Mutating a minibinder against a DUF995 domain-containing protein

The surface that the binder covers on its target, a DUF995 domain-containing protein from Hyphomicrobiales, is made of several strands, a neighbouring helix and nearby loops. It mixes aromatic and aliphatic side chains with charged ones. Every structure and every effect on binding described here is predicted by computation, not measured.

Target sequence: MSMLQKMFLAVVLTGGIATAASAAGTNEPAGIETAKPMSSAEIYRLYNQNSWMWKAGAGYFSAKARRFTAWSRENGSPSFGTGRWFITETGKLCFNADWHAKTGTATAITCFSHRKKGGLIYQKREPDGEWYVFKSAPAQATDEFAKLRRGDYVRSQLGGIEMSVSKTR

Starting minibinder, 66 residues: MLSEEEKRELRREFRRQERRVRRRGRRNGRSEEKVQEVLEEARDLYEEEKNSGYDLSFKYLLDELE

Modelled complex:
């Protein structure tokens, strides 16, 4: 992965979901050792036709051809991504996207592993993230799970973001 | 990227999945239109696995034919 790709990945993903988890420690959440990979049907229902909202951006998981779109203004740096999402046999939700920022363009695959135990869902950002409770049992408003919202919250932002990014030409 | 041998194995696996979809549709009395819809999605996943190299799940597609 090139330096530019690492920079794009860090900017987009730092603004996405990892900031909510704070990845400083090595402690794993209780119960992770006996949690099982989440089924592909469950992951599909979790993301399909939903937007994943974060502080300064969102990603949308379209049912149509499994298209993925995203925008970010993390740290004042506009970027957007377009591509496709998919689900692995091992409980990963992934998106393969072209990311556009003022500093350039990069293609990257980003994956999140999911495990389930009872009503609990655990998530980890691949390859180096740490497990955390994505959905509590019962679910809490502070869960990352609560940031999944039905509908496309990306489309309305793309025009403005694309203009901001293209001015670096 | 998949090697040529891996692509051949993926194609064989895809053909097996097509047969499973048709069999499940017949067993459960699903319309030909519904079966073809699921087959189109399976082909799209096959192409995505070819392009990405990840081991994509087809399992949730069979649930649509229950």
């Amino acid at each position: 992965m090139s330096m530019l790709q690492k920079m794009f990945l860090a900017v987009v993903l730092t603004g996405g979901i990892a900031t909510a988890a704070s990845a400083a420690g090595t402690n794993e959440p209780a119960g992770i050792e006996t949690a099982k990979p989440m089924s592909s049907a469950e992951i599909y229902r979790l993301y399909n036709q939903n937007s994943w909202m974060w502080k300064a951006g969102a990603g949308y998981f379209s049912a149509k051809a499994r298209r993925f779109t995203a925008w970010s203004r993390e740290n004042g740096s506009p970027s957007f991504g377009t591509g496709r999402w998919f689900i692995t046999e091992t409980g990963k939700l992934c998106f393969n996207a072209d990311w556009h920022a003022k500093t350039g363009t990069a293609t990257a695959i980003t994956c999140f592993s999911h495990r389930k135990k009872g009503g609990l869902i655990y998530q980890k950002r691949e390859p180096d993230g740490e497990w955390y409770v994505f959905k509590s049992a019962p679910a809490q408003a502070t869960d990352e799970f609560a940031k999944l919202r039905r509908g496309d919250y990306v489309r309305s932002q793309l025009g403005g973001i694309e203009m901001s990014v293209s001015k670096t030409r | 990227m998949l090697s040529e041998e891996e692509k051949r194995e993926l194609r064989r696996e895809f053909r097996r999945q097509e047969r499973r979809v048709r069999r499940r549709g017949r067993r459960n009395g699903r319309s030909e239109e519904k079966v073809q819809e699921v087959l189109e999605e399976a082909r799209d996943l096959y192409e995505e696995e070819k392009n990405s190299g990840y081991d994509l799940s087809f399992k949730y597609l069979l649930d649509e034919l229950e």

At the start, the binder's second helix sets D44, L45 and E48 against target R84, R66 and F86, respectively. The following loop, Y54 to S57, forms backbone hydrogen bonds with target I87 and E89. In the binder's third helix, Y60 rests on target Y44.

Trial 1 makes E41R in the second helix and is predicted to improve binding. The glutamate has no lasting contact with the target, whereas the longer arginine hydrogen bonds to target Y44. Binder E48 also gains salt bridges with target R66 and R84, so the benefit may be partly indirect. E41R is carried forward.

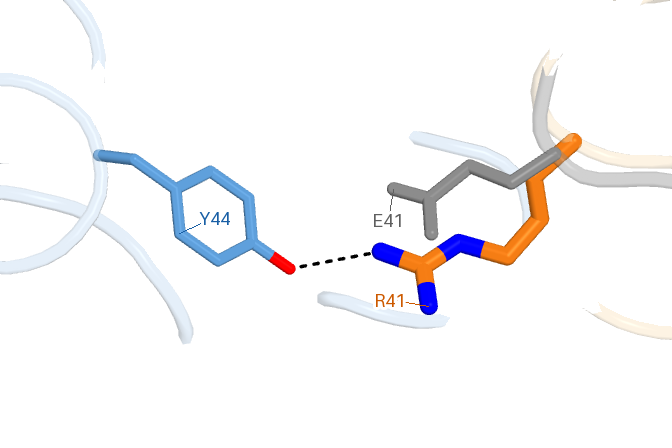
E41R beside target Y44, with the old side chain in gray, the new one in orange and the target in blue. The close-ups each come from a single predicted structure, whose polar contacts are dashed; only those that persist from model to model count as bonds in the text.

Trial 2 combines S52H in the second helix with L56I in the loop, and predicted binding is stronger. Neither residue at 52 engages the target steadily, and isoleucine lies against target F86 as leucine does. Elsewhere, binder E64 gains a hydrogen bond to target Y44, while binder E48 loses target R84 and F86. These contacts do not clearly explain the gain. Both mutations are kept.

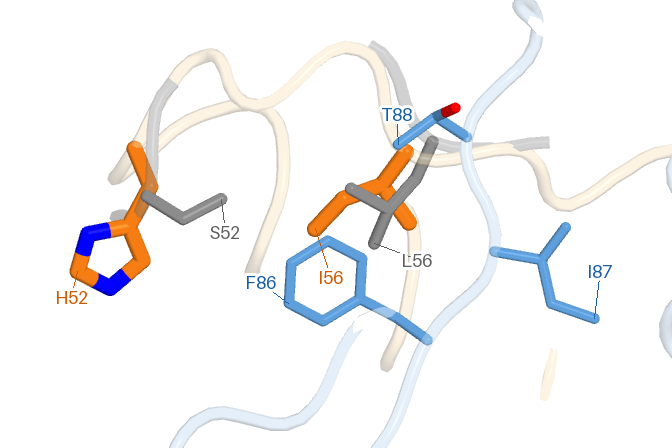
L56I and S52H, with target F86, I87 and T88.

Trial 3, L45W with Y60L, gives a far poorer predicted binder. In the best design so far, L45 leans on target R66 and Y60 covers target S40, A41, Y44 and I87. The variant cannot be placed reliably on the target. Tryptophan may be too bulky, or leucine may fill the tyrosine's space badly, but the two effects cannot be separated. Neither mutation is kept.

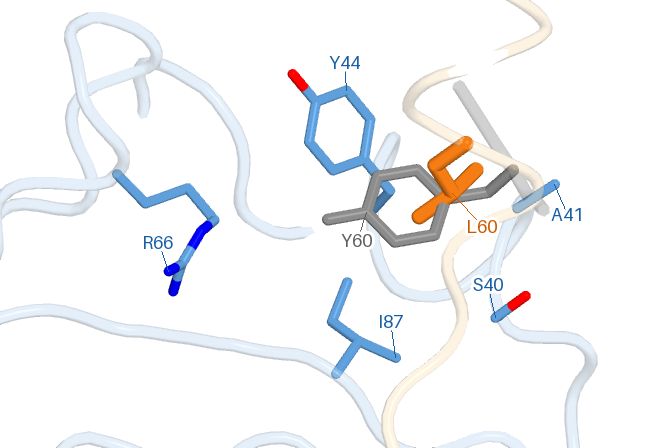
Y60L, with target S40, A41, Y44, R66 and I87.

Trial 4 introduces D44N, L45Q and F58M, and is predicted to destabilize the complex greatly. Asparagine removes the charge that pairs binder D44 with target R66 and R84, and glutamine puts a polar group where leucine meets R66. F58, in the third helix, only grazes target E89. No dependable binding position emerges, so blaming the changes near the arginines is an inference. All three are dropped.

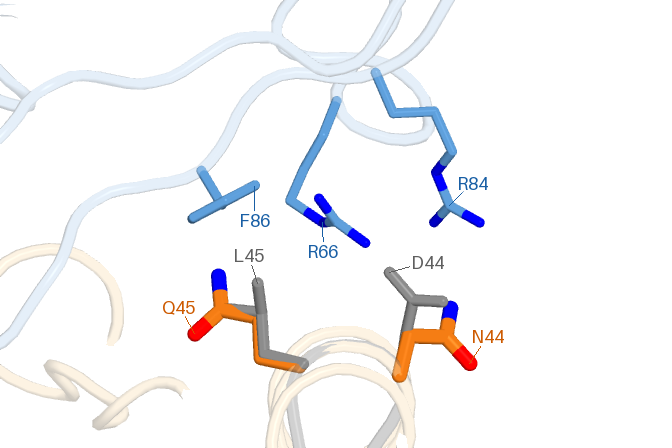
D44N and L45Q, overlaid on the earlier design's pose, with target R66, R84 and F86.

Trial 5 makes L45F, I56E and D63E, and predicted binding is much weaker. Again the variant's placement is too uncertain to give contacts. I56E puts a carboxylate where a hydrophobic side chain meets target F86, a plausible cost, while binder D63 only brushes target A41 and R45. Binder L45 is replaced in this and both preceding trials, but never alone. The set is discarded.

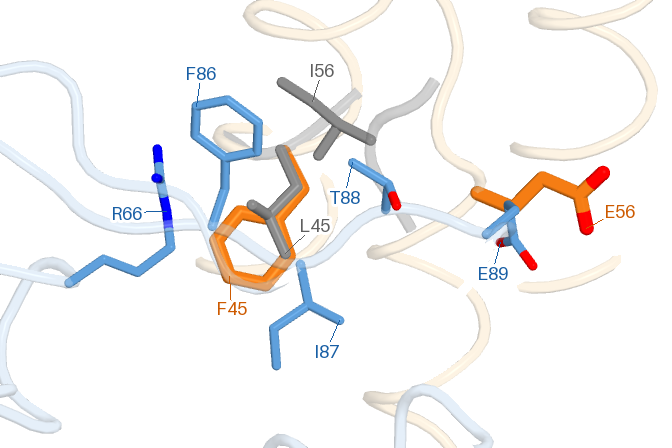
I56E and L45F, overlaid on the earlier design's pose, with target R66 and F86 to E89.

Trial 6 brings R41D, H52T and D63V, and is predicted to stabilize the complex. Position 41 trades its hydrogen bond to target Y44 for a salt bridge with target R66. T52 reaches target I109, and V63 settles against target A41, Y44 and R45, a surface that may suit a small nonpolar side chain. Binder E48 leaves target R66 to touch F86 and hydrogen bond to N96. All three mutations are kept, with no single one credited.

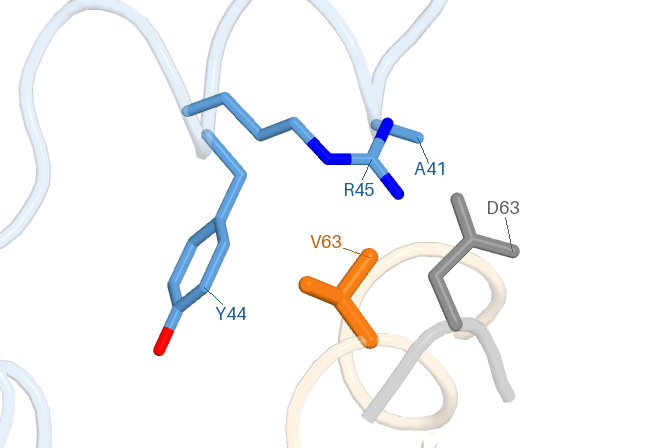
D63V, with target A41, Y44 and R45.

Trial 7, E48H alone, is predicted to impair binding severely. Histidine still touches target F86, but the hydrogen bond to target N96 is gone. Binder T52 and Y54 also lose target I109 and C111, respectively. The ring probably cannot reproduce the reach and geometry of glutamate's polar tip. E48 stays.

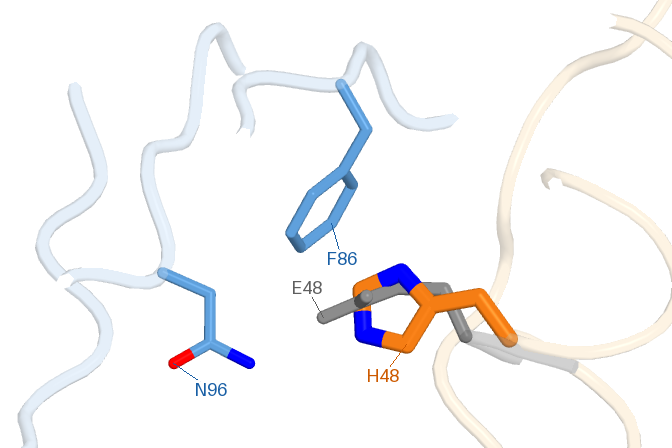
E48H, with target F86 and N96.

Trial 8 makes Y54R, I56L and V63L, and predicted binding is about the same. Both leucines keep their predecessors' partners. Arginine retains target I109 but gives up the tyrosine's contacts with target F86 and C111, and binder E48 loses target F86 and N96. New hydrogen bonds from binder D55 to the backbone of target E89 and T90 may compensate. The best design so far is unchanged.

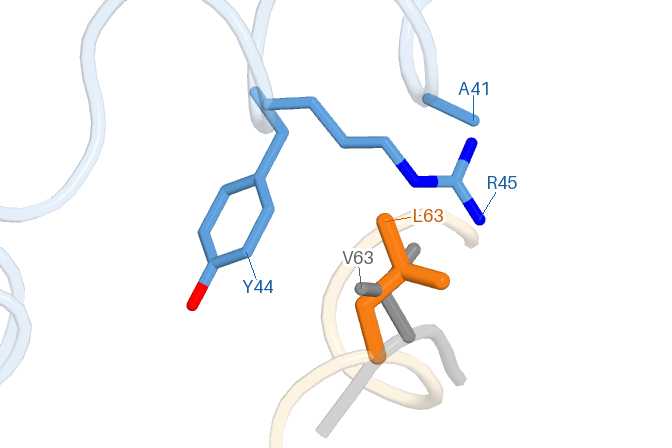
V63L, with target A41, Y44 and R45.

Trial 9 reverses a charge with E48K and yields a much poorer predicted binder. Glutamate touches target F86 and hydrogen bonds to N96, but lysine finds no steady partner, perhaps because target R66 and R84 repel it. Binder D55 also loses its backbone pairing with target E89. The glutamate is retained.

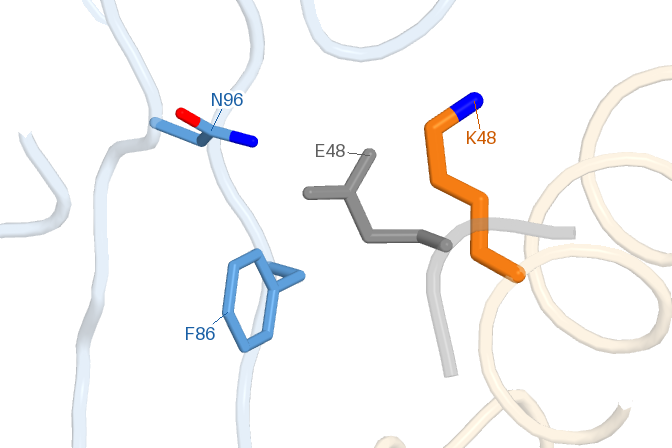
E48K, with target F86 and N96.

Trial 10 is D44A, and predicted binding is weaker. Alanine still touches target R84 but cannot form the aspartate's salt bridge with it. A lone methyl group seems to offer too little surface to repay that loss, and the mutation is set aside.

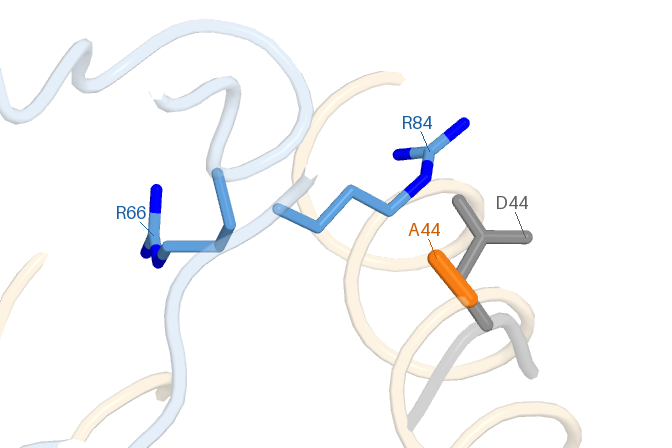
D44A, with target R66 and R84.

Trial 11 pairs D44V with Y60P and gives a far better predicted binder. Valine also gives up the salt bridge, but it fits against target A65, R66 and R84. Arginine has a hydrocarbon stem as well as a charged tip, so a nonpolar neighbour can suit it. Proline keeps target S40 and Y44 while releasing R66 and I87, and it sits near the start of the third helix, where proline is often tolerated. Binder D41 gains a hydrogen bond to the backbone of target A65, and binder L45 reaches target F86. The pair may let the second helix seat more closely, though neither is tested alone. Both are carried forward.

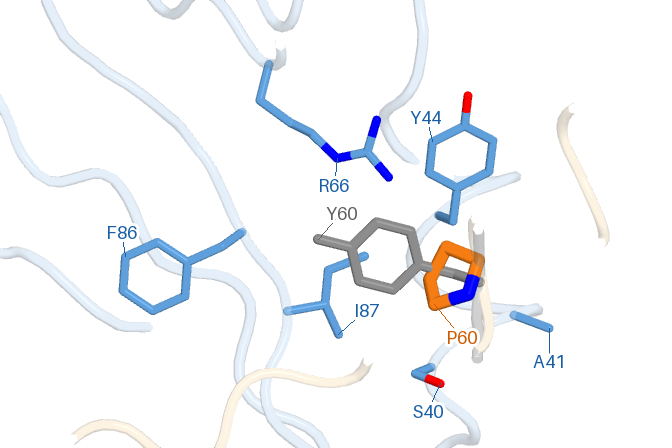
Y60P, with target S40, A41, Y44, R66, F86 and I87.

Trial 12, E48Q, leaves predicted binding essentially unchanged. Like glutamate, glutamine lies against target R84 and F86 and hydrogen bonds to N96. Set beside the histidine and lysine results, this suggests that shape and hydrogen bonding matter more here than negative charge. The best design so far keeps E48.

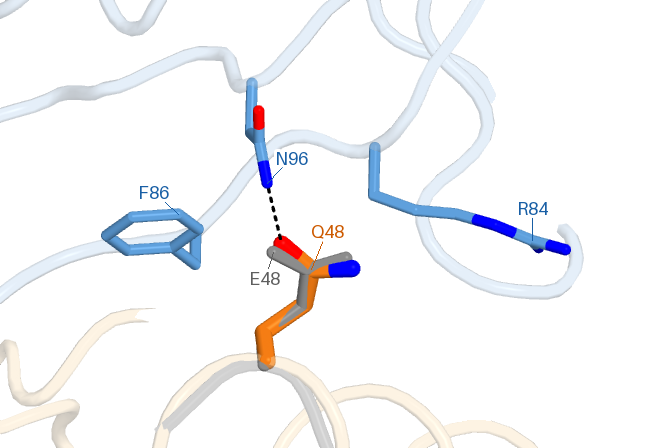
E48Q, with target R84, F86 and N96.

Trial 13 makes T52F and V63L, and is predicted to destabilize the complex greatly. Phenylalanine keeps the threonine's contact with target I109, while leucine holds target A41 and Y44 but loses R45. Binder V44 comes away from target A65 and R66, and binder D41 loses its bond to the A65 backbone. Added bulk may shift the second helix. V63L appears in the neutral trial 8, which points tentatively to T52F, although the background differs. Neither is kept.

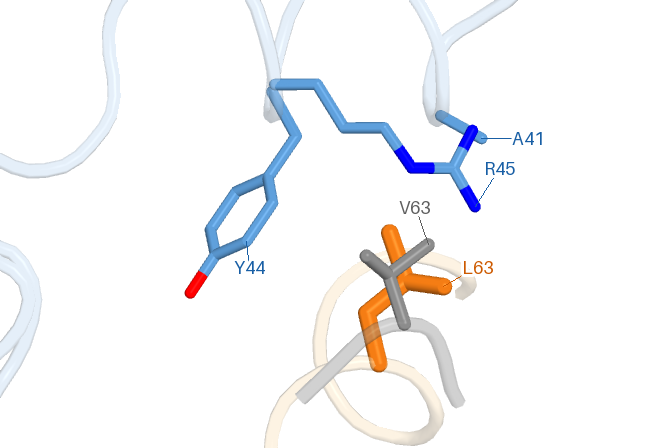
V63L, with target A41, Y44 and R45.

Trial 14 combines Y54V, S57H and K59H, and predicted binding is far weaker. Y54 spans target F86, C94, I109 and C111, of which valine reaches only F86. H57 keeps the backbone pairing with target I87 but lacks the serine's hydrogen bonds to target S40 and E89. H59 loses the lysine's salt bridge with target E89. Any of these losses could contribute, and all three mutations are dropped.

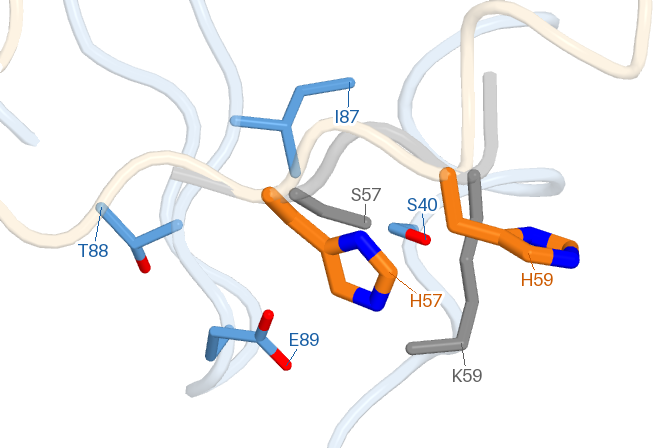
S57H and K59H, with target S40, I87, T88 and E89.

Trial 15, with D41R, I56F and S57H, is a much poorer predicted binder. The model finds no convincing arrangement for the complex. Arginine replaces the aspartate paired with target R66, a larger ring replaces the isoleucine on target F86, and the serine hydroxyl is again removed. Since arginine at 41 helps in trial 1, any harm from it would depend on context. The variant is discarded.

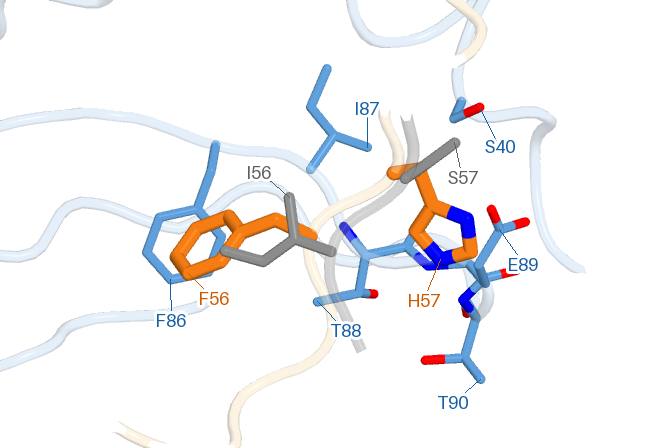
S57H and I56F, overlaid on the earlier design's pose, with target S40 and F86 to T90.

Trial 16 makes K59E and P60Y, and is predicted to impair binding. Glutamate cannot replace the lysine's salt bridge with target E89 and only skims target S40. The restored tyrosine adds contact with target I87, including a hydrogen bond to its backbone. However, binder S57 loses its hydrogen bond to target E89, and binder E64 its salt bridge with target R66. The losses seem to outweigh the gains, so K59 and P60 stay.

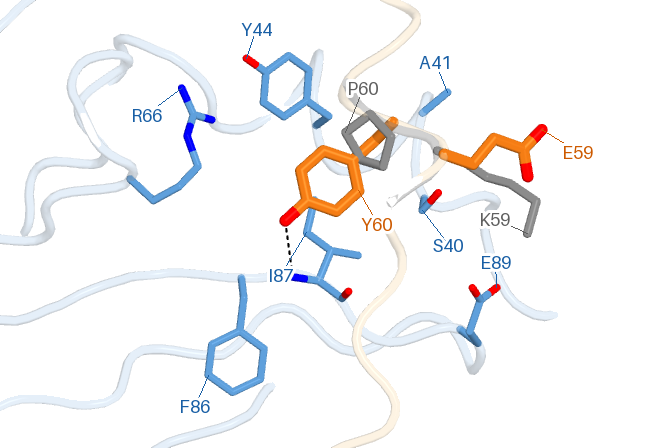
P60Y and K59E, with target residues including S40, Y44, I87 and E89.

Trial 17 is P60L alone, and predicted binding is much weaker. Leucine keeps target S40 and Y44 and adds I87, yet binder V44 loses target R66 and binder V63 loses target R45. These modest shifts hardly explain so large an effect. Proline's compact, rigid ring may position the helices in a way that leucine cannot. Proline is retained.

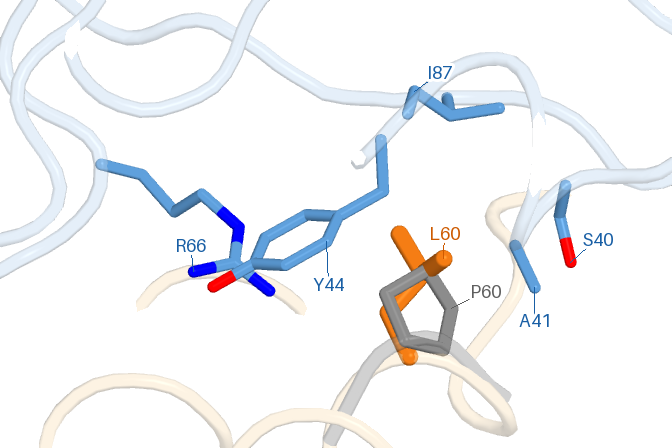
P60L, with target S40, A41, Y44, R66 and I87.

Trial 18 places E64W in the third helix and is predicted to destabilize the complex. Tryptophan stays on target Y44, hydrogen bonds to it and reaches target Q49 and A63. Target R66, however, loses its salt bridges with binder positions 64 and 41 and its contact with binder V44. The wider aromatic surface apparently does not make up for this, and E64 stays.

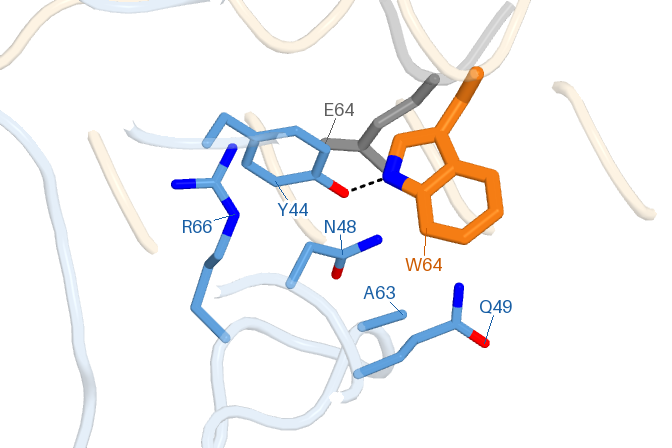
E64W, with target Y44, N48, Q49, A63 and R66.

The best design overall comes from trial 11. It differs from the start by E41D, D44V, S52T, L56I, Y60P and D63V, and is a far better predicted binder, with a confidently modelled interface.

Final sequence: MLSEEEKRELRREFRRQERRVRRRGRRNGRSEEKVQEVLEDARVLYEEEKNTGYDISFKPLLVELE

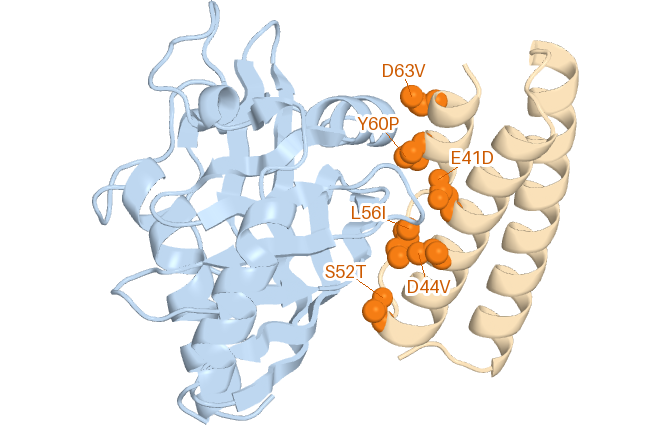
The final complex, with the target in pale blue, the binder in pale orange and side chains that differ from the start as orange spheres.

Against this target, the predictions favor a binder that surrounds target R66 with both charge and nonpolar surface: acids at binder 41 and 64, with valine at 44 and leucine at 45. At binder 48 they favor glutamate or glutamine, able to lie along target R84 and F86 while hydrogen bonding to N96. Binder T52, Y54 and an aliphatic residue at 56 cover the hydrophobic patch around target F86 and I109. The backbone at binder 55 and 57 pairs with target E89 and I87, supported by serine at 57 and lysine at 59. Facing the target's helix, the favored residues are compact, with proline at binder 60 and valine at 63.

The clearest things to avoid, each predicted to impair binding on its own, are histidine or lysine at binder 48, alanine at 44, leucine at 60 and tryptophan at 64. Replacing binder L45 or S57, shrinking Y54 to valine, removing the positive charge at 59, or putting phenylalanine at 52 or glutamate at 56 also looks unfavorable, though that evidence comes only from combined mutations.